# Reshaping a minibinder against an archaeal glycosyltransferase-like protein

A phenylalanine projected from a helix of the target, and four side chains of the starting binder gathered around its ring. The target was an archaeal glycosyltransferase 2-like domain-containing protein, possibly represented here by one domain, and its partner was a 66-residue minibinder. Every structure and every effect on binding described here came from computation rather than experiment.

Target sequence: MKQKVFAVIPAHNEENHIYDTISRTKKYVNKVIVVDDGSKDKTGEMAKKAKAIVLRHLVNLGKGASLKTGCDYAIKNKADIIIAIDADAQHDPKEIPNFLENIKKYDVVLSHRKRNKNMPLVLRFGNMVINKTTRFLYGIKIKDSQCGYRTFTSKAYKRLRWKASDYSMESEMIARIGKYKLSYTEIPIKTIYSDKYKGTTIFDGIKIVFNLLMWKLNNI

Starting binder sequence: MSEKEKARKIIELLLEAGREVVAPFIEYVIGGDSGEESEERNMEIMDELLDDIEYRLRRKIRRVLQ

The two are predicted to dock like this:
């Protein structure tokens, strides 16, 4: 592996998943960075046990802040490629080779989850509106703007580096791909869904559309 | 036209496009037949209707920005 590949894992109260996530991820990358975002459980302890590089926030600052802390650290430590992975074990590290193959051709590799058949029709419509809004405003054609399993080059990160502290950074990143005309692709990943729908609410969808509009008007 | 006038017109066009979605949303998303095949067909119809609304909106905005 000639390029340095760092995985960045934002974590908050994930003591039950973080050890296994790190251990499985280490097989595919040069370094694993965990950002312990003010956890009150043993998340940081378990991450150290798994021999990740652990960065700690004193309080919960949000997913966007945590991922930025880890990515900034990765850049300082000469990462060439950054992989963002959620701490909750829903992202299978076996997908990493597919991300790494695609990042050879693109600045950013996004992913999409397969459609959750338990999703109410209103929320499926909301996702369609989000996707069309994204395409309309930024020229970015994607199926899943909210999946956090993403890979980008360290060079691309300089353009992608988001301001949002919370989960809206995922949409902000898409807007920045469009603004700076970065090359991108979107690959499918497997996700295990429960019988009950868990995910974006109607209000989350409205906020995403509003944020996309405001970022466009403010020339992000 | 001033930049403020252009911005106001564009906001009005965005609101108009939003209103154009209401009747199809009620018909195909709220009031449509249930069942996996029917729901898929309804979402395909909405996809096409949204594309048409977007196409017309883009043309109207382009005229404002000239």
């Amino acid at each position: 592996m000639k390029q340095k590949v760092f995985a960045v894992i934002p974590a908050h109260n994930e003591e039950n998943h973080i050890y296994d996530t790190i251990s499985r991820t280490k097989k595919y990358v040069n370094k694993v960075i965990v950002v312990d975002d003010g956890s009150k459980d043993k998340t940081g302890e378990m991450a150290k046990k798994a021999k990740a590089i652990v960065l700690r926030h004193l309080v919960n600052l949000g997913k966007g802040a945590s991922l930025k802390t880890g990515c900034d650290y990765a850049i300082k430590n000469k990462a060439d490629i950054i992989i963002a992975i959620d701490a909750d074990a829903q992202h299978d590290p076996k997908e990493i080779p597919n991300f790494l193959e695609n990042i050879k051709k693109y600045d950013v590799v996004l992913s999409h989850r397969k459609r959750n058949k338990n999703m109410p029709l209103v929320l499926r419509f909301g996702n369609m509106v989000i996707n069309k809004t994204t395409r309309f405003l930024y020229g970015i054609k994607i199926k899943d703007s909210q999946c956090g399993y993403r890979t980008f080059t360290s060079k691309a990160y300089k353009r992608l580096r988001w301001k949002a502290s919370d989960y809206s950074m995922e949409s902000e990143m898409i807007a920045r791909i469009g603004k700076y005309k970065l090359s991108y692709t979107e690959i499918p990943i497997k996700t295990i869904y429960s019988d009950k729908y868990k995910g974006t609410t109607i209000f989350d969808g409205i906020k995403i559309v509003f944020n996309l509009l405001m970022w466009k008007l403010n020339n992000i | 036209m001033s930049e403020k006038e252009k911005a106001r017109k564009i906001i009005e066009l965005l609101l108009e496009a939003g209103r154009e979605v209401v009747a199809p949303f009620i018909e195909y998303v709220i009031g449509g037949d249930s069942g996996e095949e029917s729901e898929e067909r309804n979402m395909e119809i909405m996809d096409e209707l949204l594309d048409d609304i977007e196409y017309r909106l883009r043309r109207k905005i382009r005229r404002v920005l000239q």

That ring, target Phe125, met Val21, Phe25 and Val29 from the binder's first helix, and Met43 and Met46 from its second. The second helix ran on toward target Phe136, pairing acidic side chains with the target's lysines and arginines. Each step mutated the working design, meaning the best one found so far.

## Step 1: V29I

V29I made the modelled interaction much weaker. In the first helix, binder Val29 had rested against target Leu121, Val122 and Phe125. Isoleucine added just one carbon, yet the binder could no longer be placed reliably, leaving no contacts to explain the loss. Valine stayed.

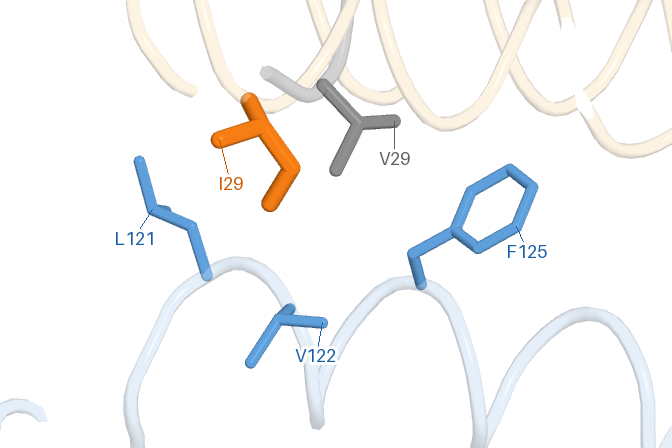
V29I beside target Leu121, Val122 and Phe125, with the old side chain gray, the new one orange and target residues blue. In every panel, a dashed line is a polar contact in that particular model; the text follows the consensus of the predictions, so the two can differ.

## Step 2: E54D

With E54D, the predicted interaction weakened sharply, and the mutation was dropped. Binder Glu54, in the second helix, had formed a salt bridge with target Arg135 and leaned on Phe136. The variant had no trustworthy binding geometry. Aspartate preserved the charge, so its shorter reach may have been the problem.

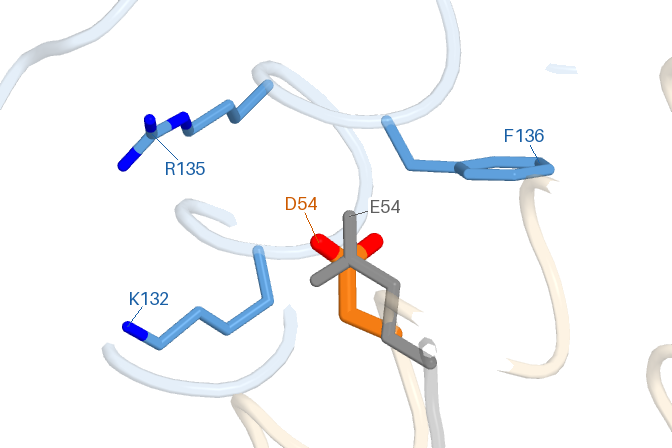
E54D with target Lys132, Arg135 and Phe136.

## Step 3: E36D/E40Q

E36D/E40Q left the modelled interaction far weaker. Early in the second helix, binder Glu36 had paired with target Lys117, and binder Glu40 with target Arg115 and Arg124. Shortening one acid and neutralizing the other plausibly disturbed these salt bridges, but no dependable complex emerged, and neither mutation was tested alone. The starting design remained.

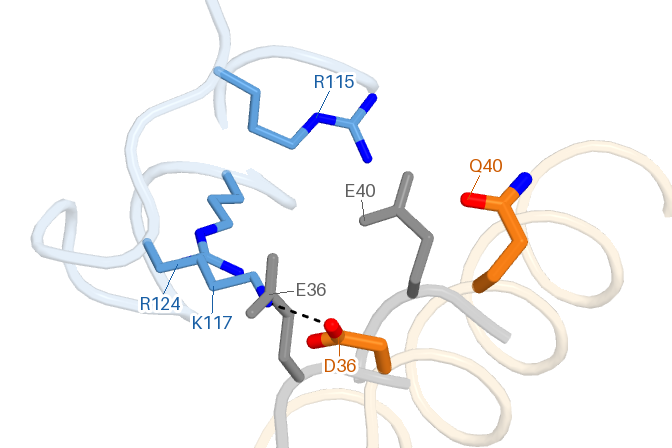
E36D/E40Q near target Arg115, Lys117 and Arg124.

## Step 4: E39D/N42K

E39D/N42K made the modelled interaction much stronger and became the working design. In the second helix, binder Asp39 lay against target Leu121, as glutamate had. Binder Lys42 just grazed that leucine, whereas Asn42 had made no lasting contact. Such small differences did not explain so large a gain, and the credit belonged to the pair.

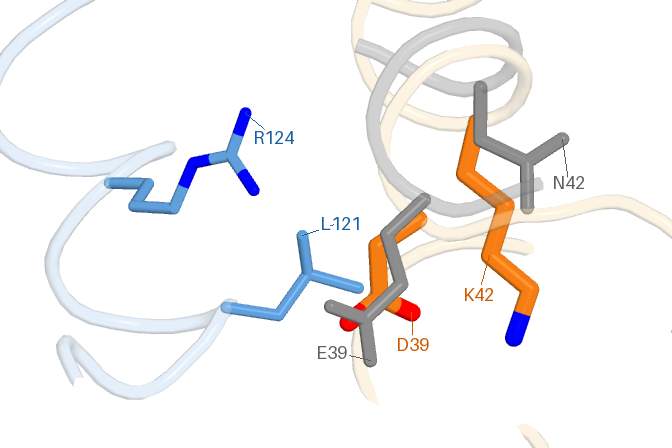
E39D/N42K alongside target Leu121 and Arg124.

## Step 5: D39T/D47Y

After D39T/D47Y, the computed interaction was far weaker, so both aspartates stayed. Binder Asp39 had touched target Leu121, while binder Asp47, midway along the second helix, had contacted target Met128 and paired with Lys132. Tyrosine replaced that negative charge with a bulky ring, a possible cause, although the binder's placement was uncertain and threonine may have contributed.

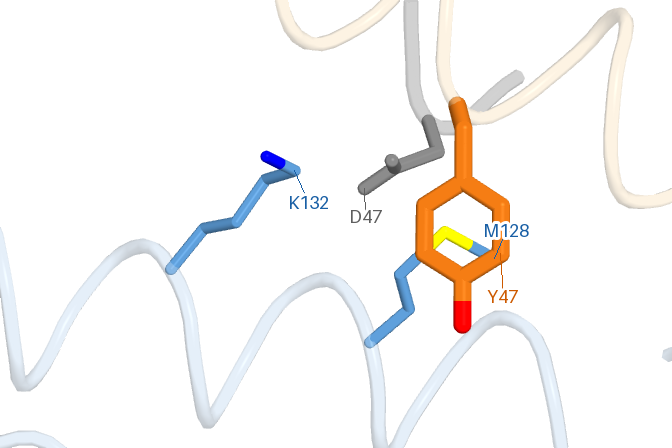
D47Y with target Met128 and Lys132.

## Step 6: L50A

L50A greatly weakened the modelled interaction and was discarded. From the second helix, binder Leu50 had reached target Phe125, Met128 and Lys132; alanine reached only Lys132. Binder Val29 also lost its hold on target Leu121, Val122 and Phe125. A new hydrogen bond from binder Arg58 to the backbone of target Phe136 did not compensate. Leucine's nonpolar bulk probably helped seat both helices.

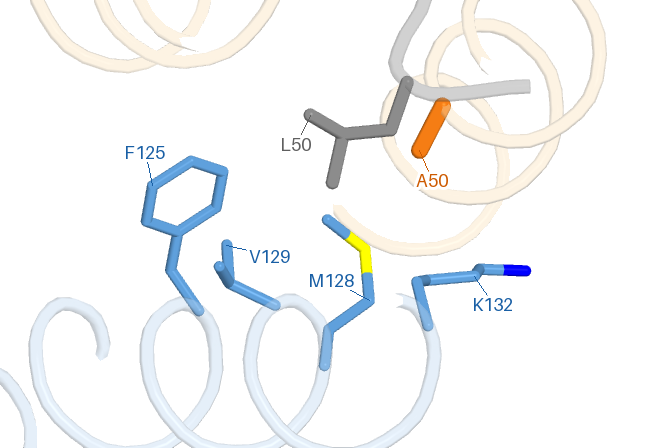
L50A among target Phe125, Met128, Val129 and Lys132.

## Step 7: F25E/D51G

F25E/D51G gave a much weaker predicted interaction and was not kept. Binder Phe25 had lain against target Phe125, and binder Asp51 had formed a salt bridge with target Lys132. No reliable arrangement was found afterward. Either mutation could have been costly: glutamate put charge at a nonpolar contact, while glycine removed an acid and tends to destabilize helices.

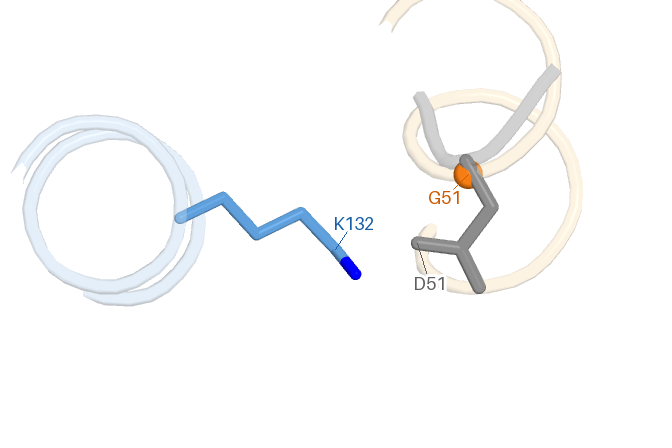
D51G opposite target Lys132.

## Step 8: V29I

V29I, now made alongside Asp39 and Lys42, strengthened the modelled interaction and joined the working design. Binder Ile29 touched target Leu121, Val122 and Phe125, just as valine had, and its extra carbon perhaps filled this hydrophobic patch more fully. The same mutation had fared badly in step 1, showing that a predicted effect can depend on the surrounding sequence.

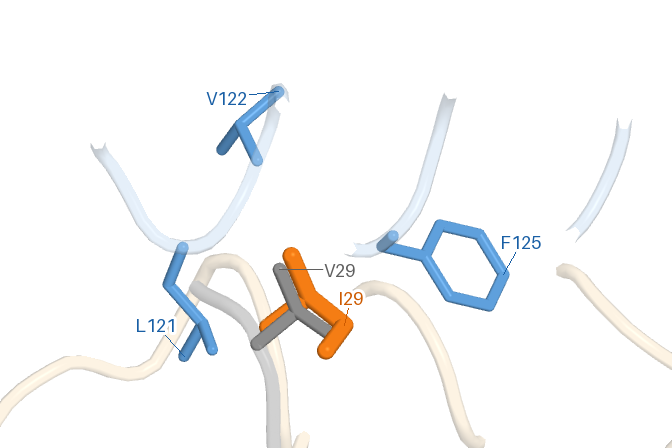
V29I against target Leu121, Val122 and Phe125.

## Step 9: D33E/S38A/E54L

With D33E/S38A/E54L, the computed interaction grew stronger, and all three were carried forward. Binder positions 33, in the loop, and 38, in the second helix, made no persistent target contact before or after. Binder Leu54 gave up glutamate's salt bridge with target Arg135 and nestled against Lys132 and Phe136.

Elsewhere, binder Glu40 gained a salt bridge with target Arg115, binder Arg58 gained a hydrogen bond to the backbone of target Phe136, and binder Asp51 lost a pairing with target Arg135. Leucine plausibly suited the aromatic ring and lysine's hydrocarbon stem, though its contribution was not isolated.

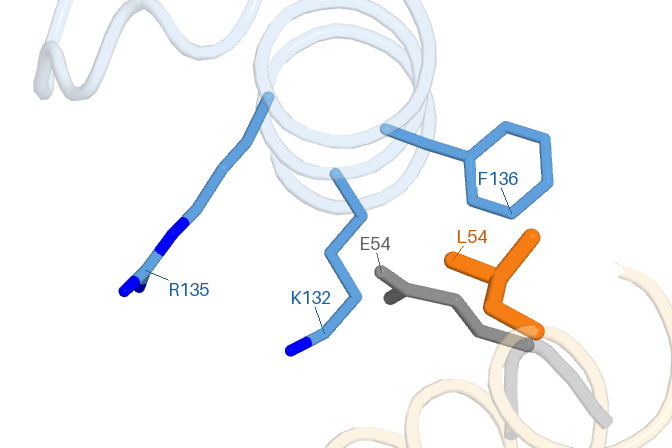
E54L beside target Lys132, Arg135 and Phe136.

## Step 10: L57F

L57F weakened the modelled interaction, so leucine was retained. Late in the binder's second helix, both the old and new side chains contacted target Phe136. The contacts offered no explanation, but pairing one aromatic ring with another evidently did not guarantee a better fit.

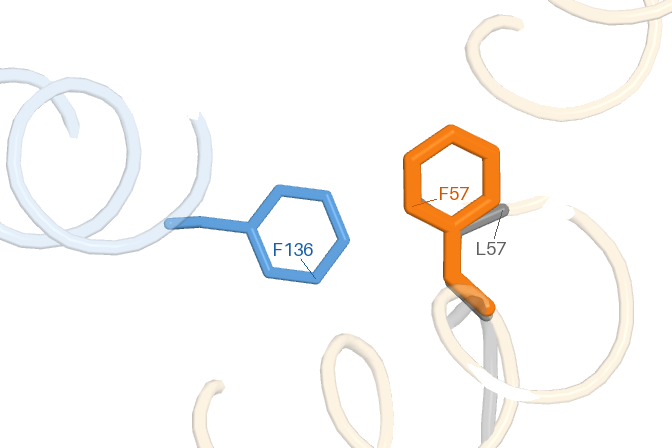
L57F next to target Phe136.

## Step 11: L14W/I29Y/M43D

L14W/I29Y/M43D made the predicted interaction far weaker and was rejected. In the first helix, binder Leu14 had touched target Leu213, whereas tryptophan only brushed Lys132 and Thr133. Binder Tyr29 kept target Leu121 but lost Val122 and Phe125. Binder Met43 had spanned target Leu121, Arg124, Phe125 and Met128; aspartate kept Met128 and formed salt bridges with Arg115 and Arg124.

The binder shifted, bringing its N-terminal end against target Met214 and Leu217 while its Val21 and Phe25 left target Phe125. The new contacts apparently could not replace the lost hydrophobic packing, though no single mutation could be blamed.

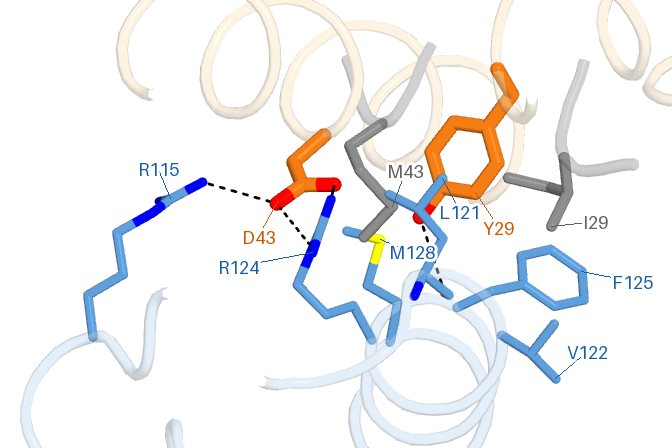
I29Y/M43D with target Arg115, Leu121, Val122, Arg124, Phe125 and Met128.

## Step 12: E40D/D47V/L50W

Under E40D/D47V/L50W, the modelled interaction became much weaker, leaving the working design unchanged. Binder Asp40 preserved the salt bridges with target Arg115 and Arg124. Binder Val47 still touched target Met128 but lost the packing and charge pairing with Lys132. Binder Trp50 kept target Met128 and Lys132 while exchanging Phe125 for Val129.

Again the binder moved, its Val21 and Phe25 leaving target Phe125 and its Ile29 leaving target Leu121. Tryptophan may have been too large where alanine had been too small, but the accompanying mutations clouded that inference.

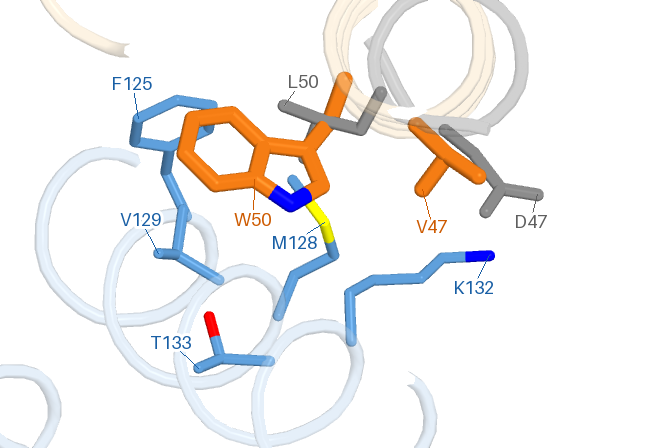
D47V/L50W near target Phe125, Met128, Val129, Lys132 and Thr133.

## Step 13: M46F/R58K

M46F/R58K produced a far weaker computed interaction and was set aside. Binder Phe46 contacted target Phe125, as methionine had, but binder Leu50 switched from that ring to target Val129, and binder Phe25 picked up target Val122. Binder Lys58 still touched target Phe136, without arginine's hydrogen bond to its backbone. Crowding around Phe125, the missing bond, or both could have been responsible.

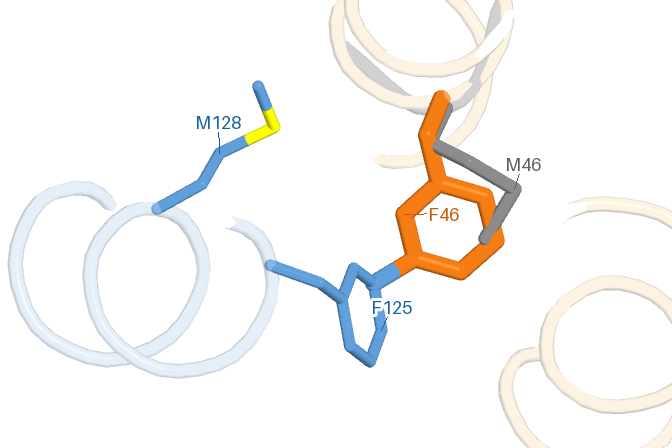
M46F beside target Phe125 and Met128.

## Step 14: D47P/L57N

D47P/L57N weakened the modelled interaction greatly, and neither mutation was adopted. Binder Asp47 had engaged target Met128 and Lys132, and binder Leu57 had rested on target Phe136. The variant yielded no credible complex. Proline removed a charge and may have kinked the second helix, while polar asparagine was probably a poor partner for the ring.

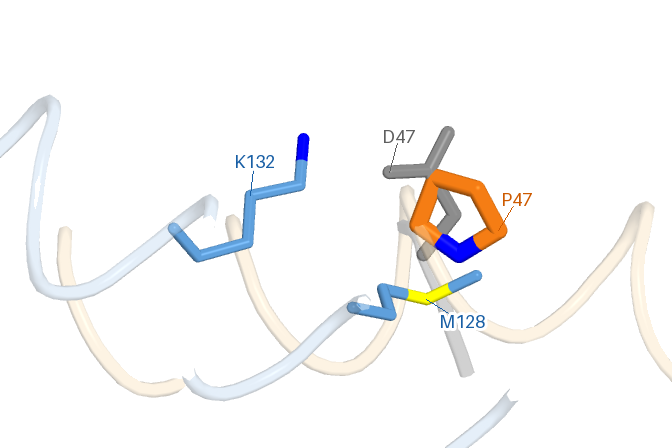
D47P with target Met128 and Lys132.

## Step 15: I29W/D47N/R58K

Following I29W/D47N/R58K, the predicted interaction was much weaker, and the working design stood. Binder Ile29 had fitted against target Leu121, Val122 and Phe125, while binder Asp47 and Arg58 had bonded to target Lys132 and the Phe136 backbone, respectively. With the new placement unresolved, tryptophan's bulk, asparagine's lack of charge and lysine's different hydrogen bonding all remained possible causes.

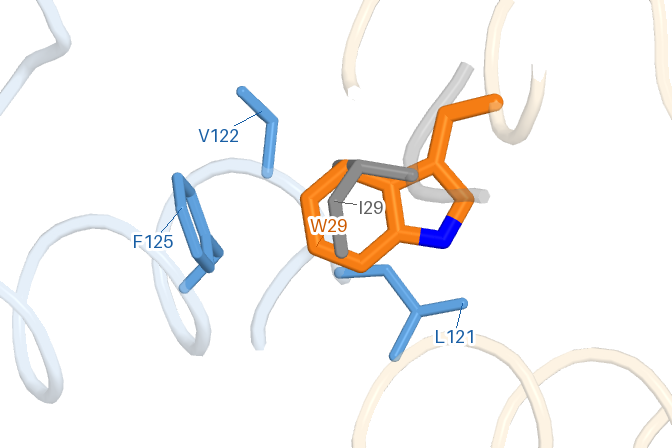
I29W alongside target Leu121, Val122 and Phe125.

## The final design

The best design came from step 9 and carried V29I/D33E/S38A/E39D/N42K/E54L. Its modelled interaction was much stronger than the starting design's, and its interface was predicted with confidence.

Final binder sequence: MSEKEKARKIIELLLEAGREVVAPFIEYIIGGESGEEADERKMEIMDELLDDILYRLRRKIRRVLQ

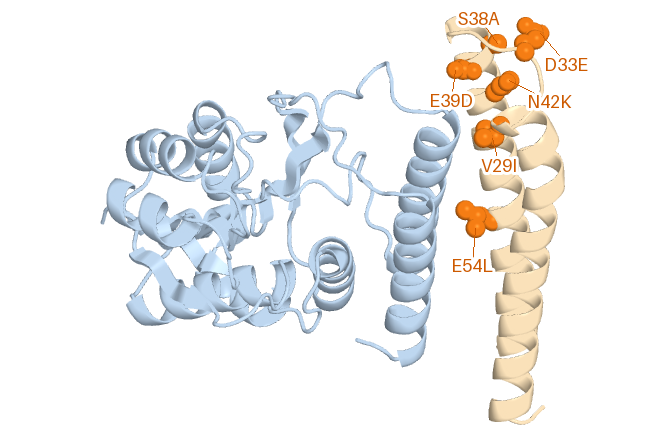
The whole final complex, with the target pale blue, the binder pale orange and side chains that differ from the start as orange spheres.

## What this target wants from a binder

The predictions favored a hydrophobic collar around target Phe125, built from binder Val21, Phe25, Ile29, Met43, Met46 and Leu50, with binder Leu14 reaching target Leu213. Single mutations supported leucine over alanine at position 50, and isoleucine at 29 only once Asp39 and Lys42 were present. Around target Phe136, the favored binder offered leucines at 54 and 57, plus Arg58 to hydrogen-bond with the target backbone. Along the edge, binder Glu40 paired with target Arg115 and Arg124, and binder Asp47 and Asp51 with target Lys132.

The predictions disfavored alanine at binder position 50, aspartate at 54 and phenylalanine at 57. More tentatively, because these mutations came in combinations, they argued against new aromatic bulk at 29, 46 or 50, charge at 25 or 43, losing the acid at 47, and proline or glycine within the second helix.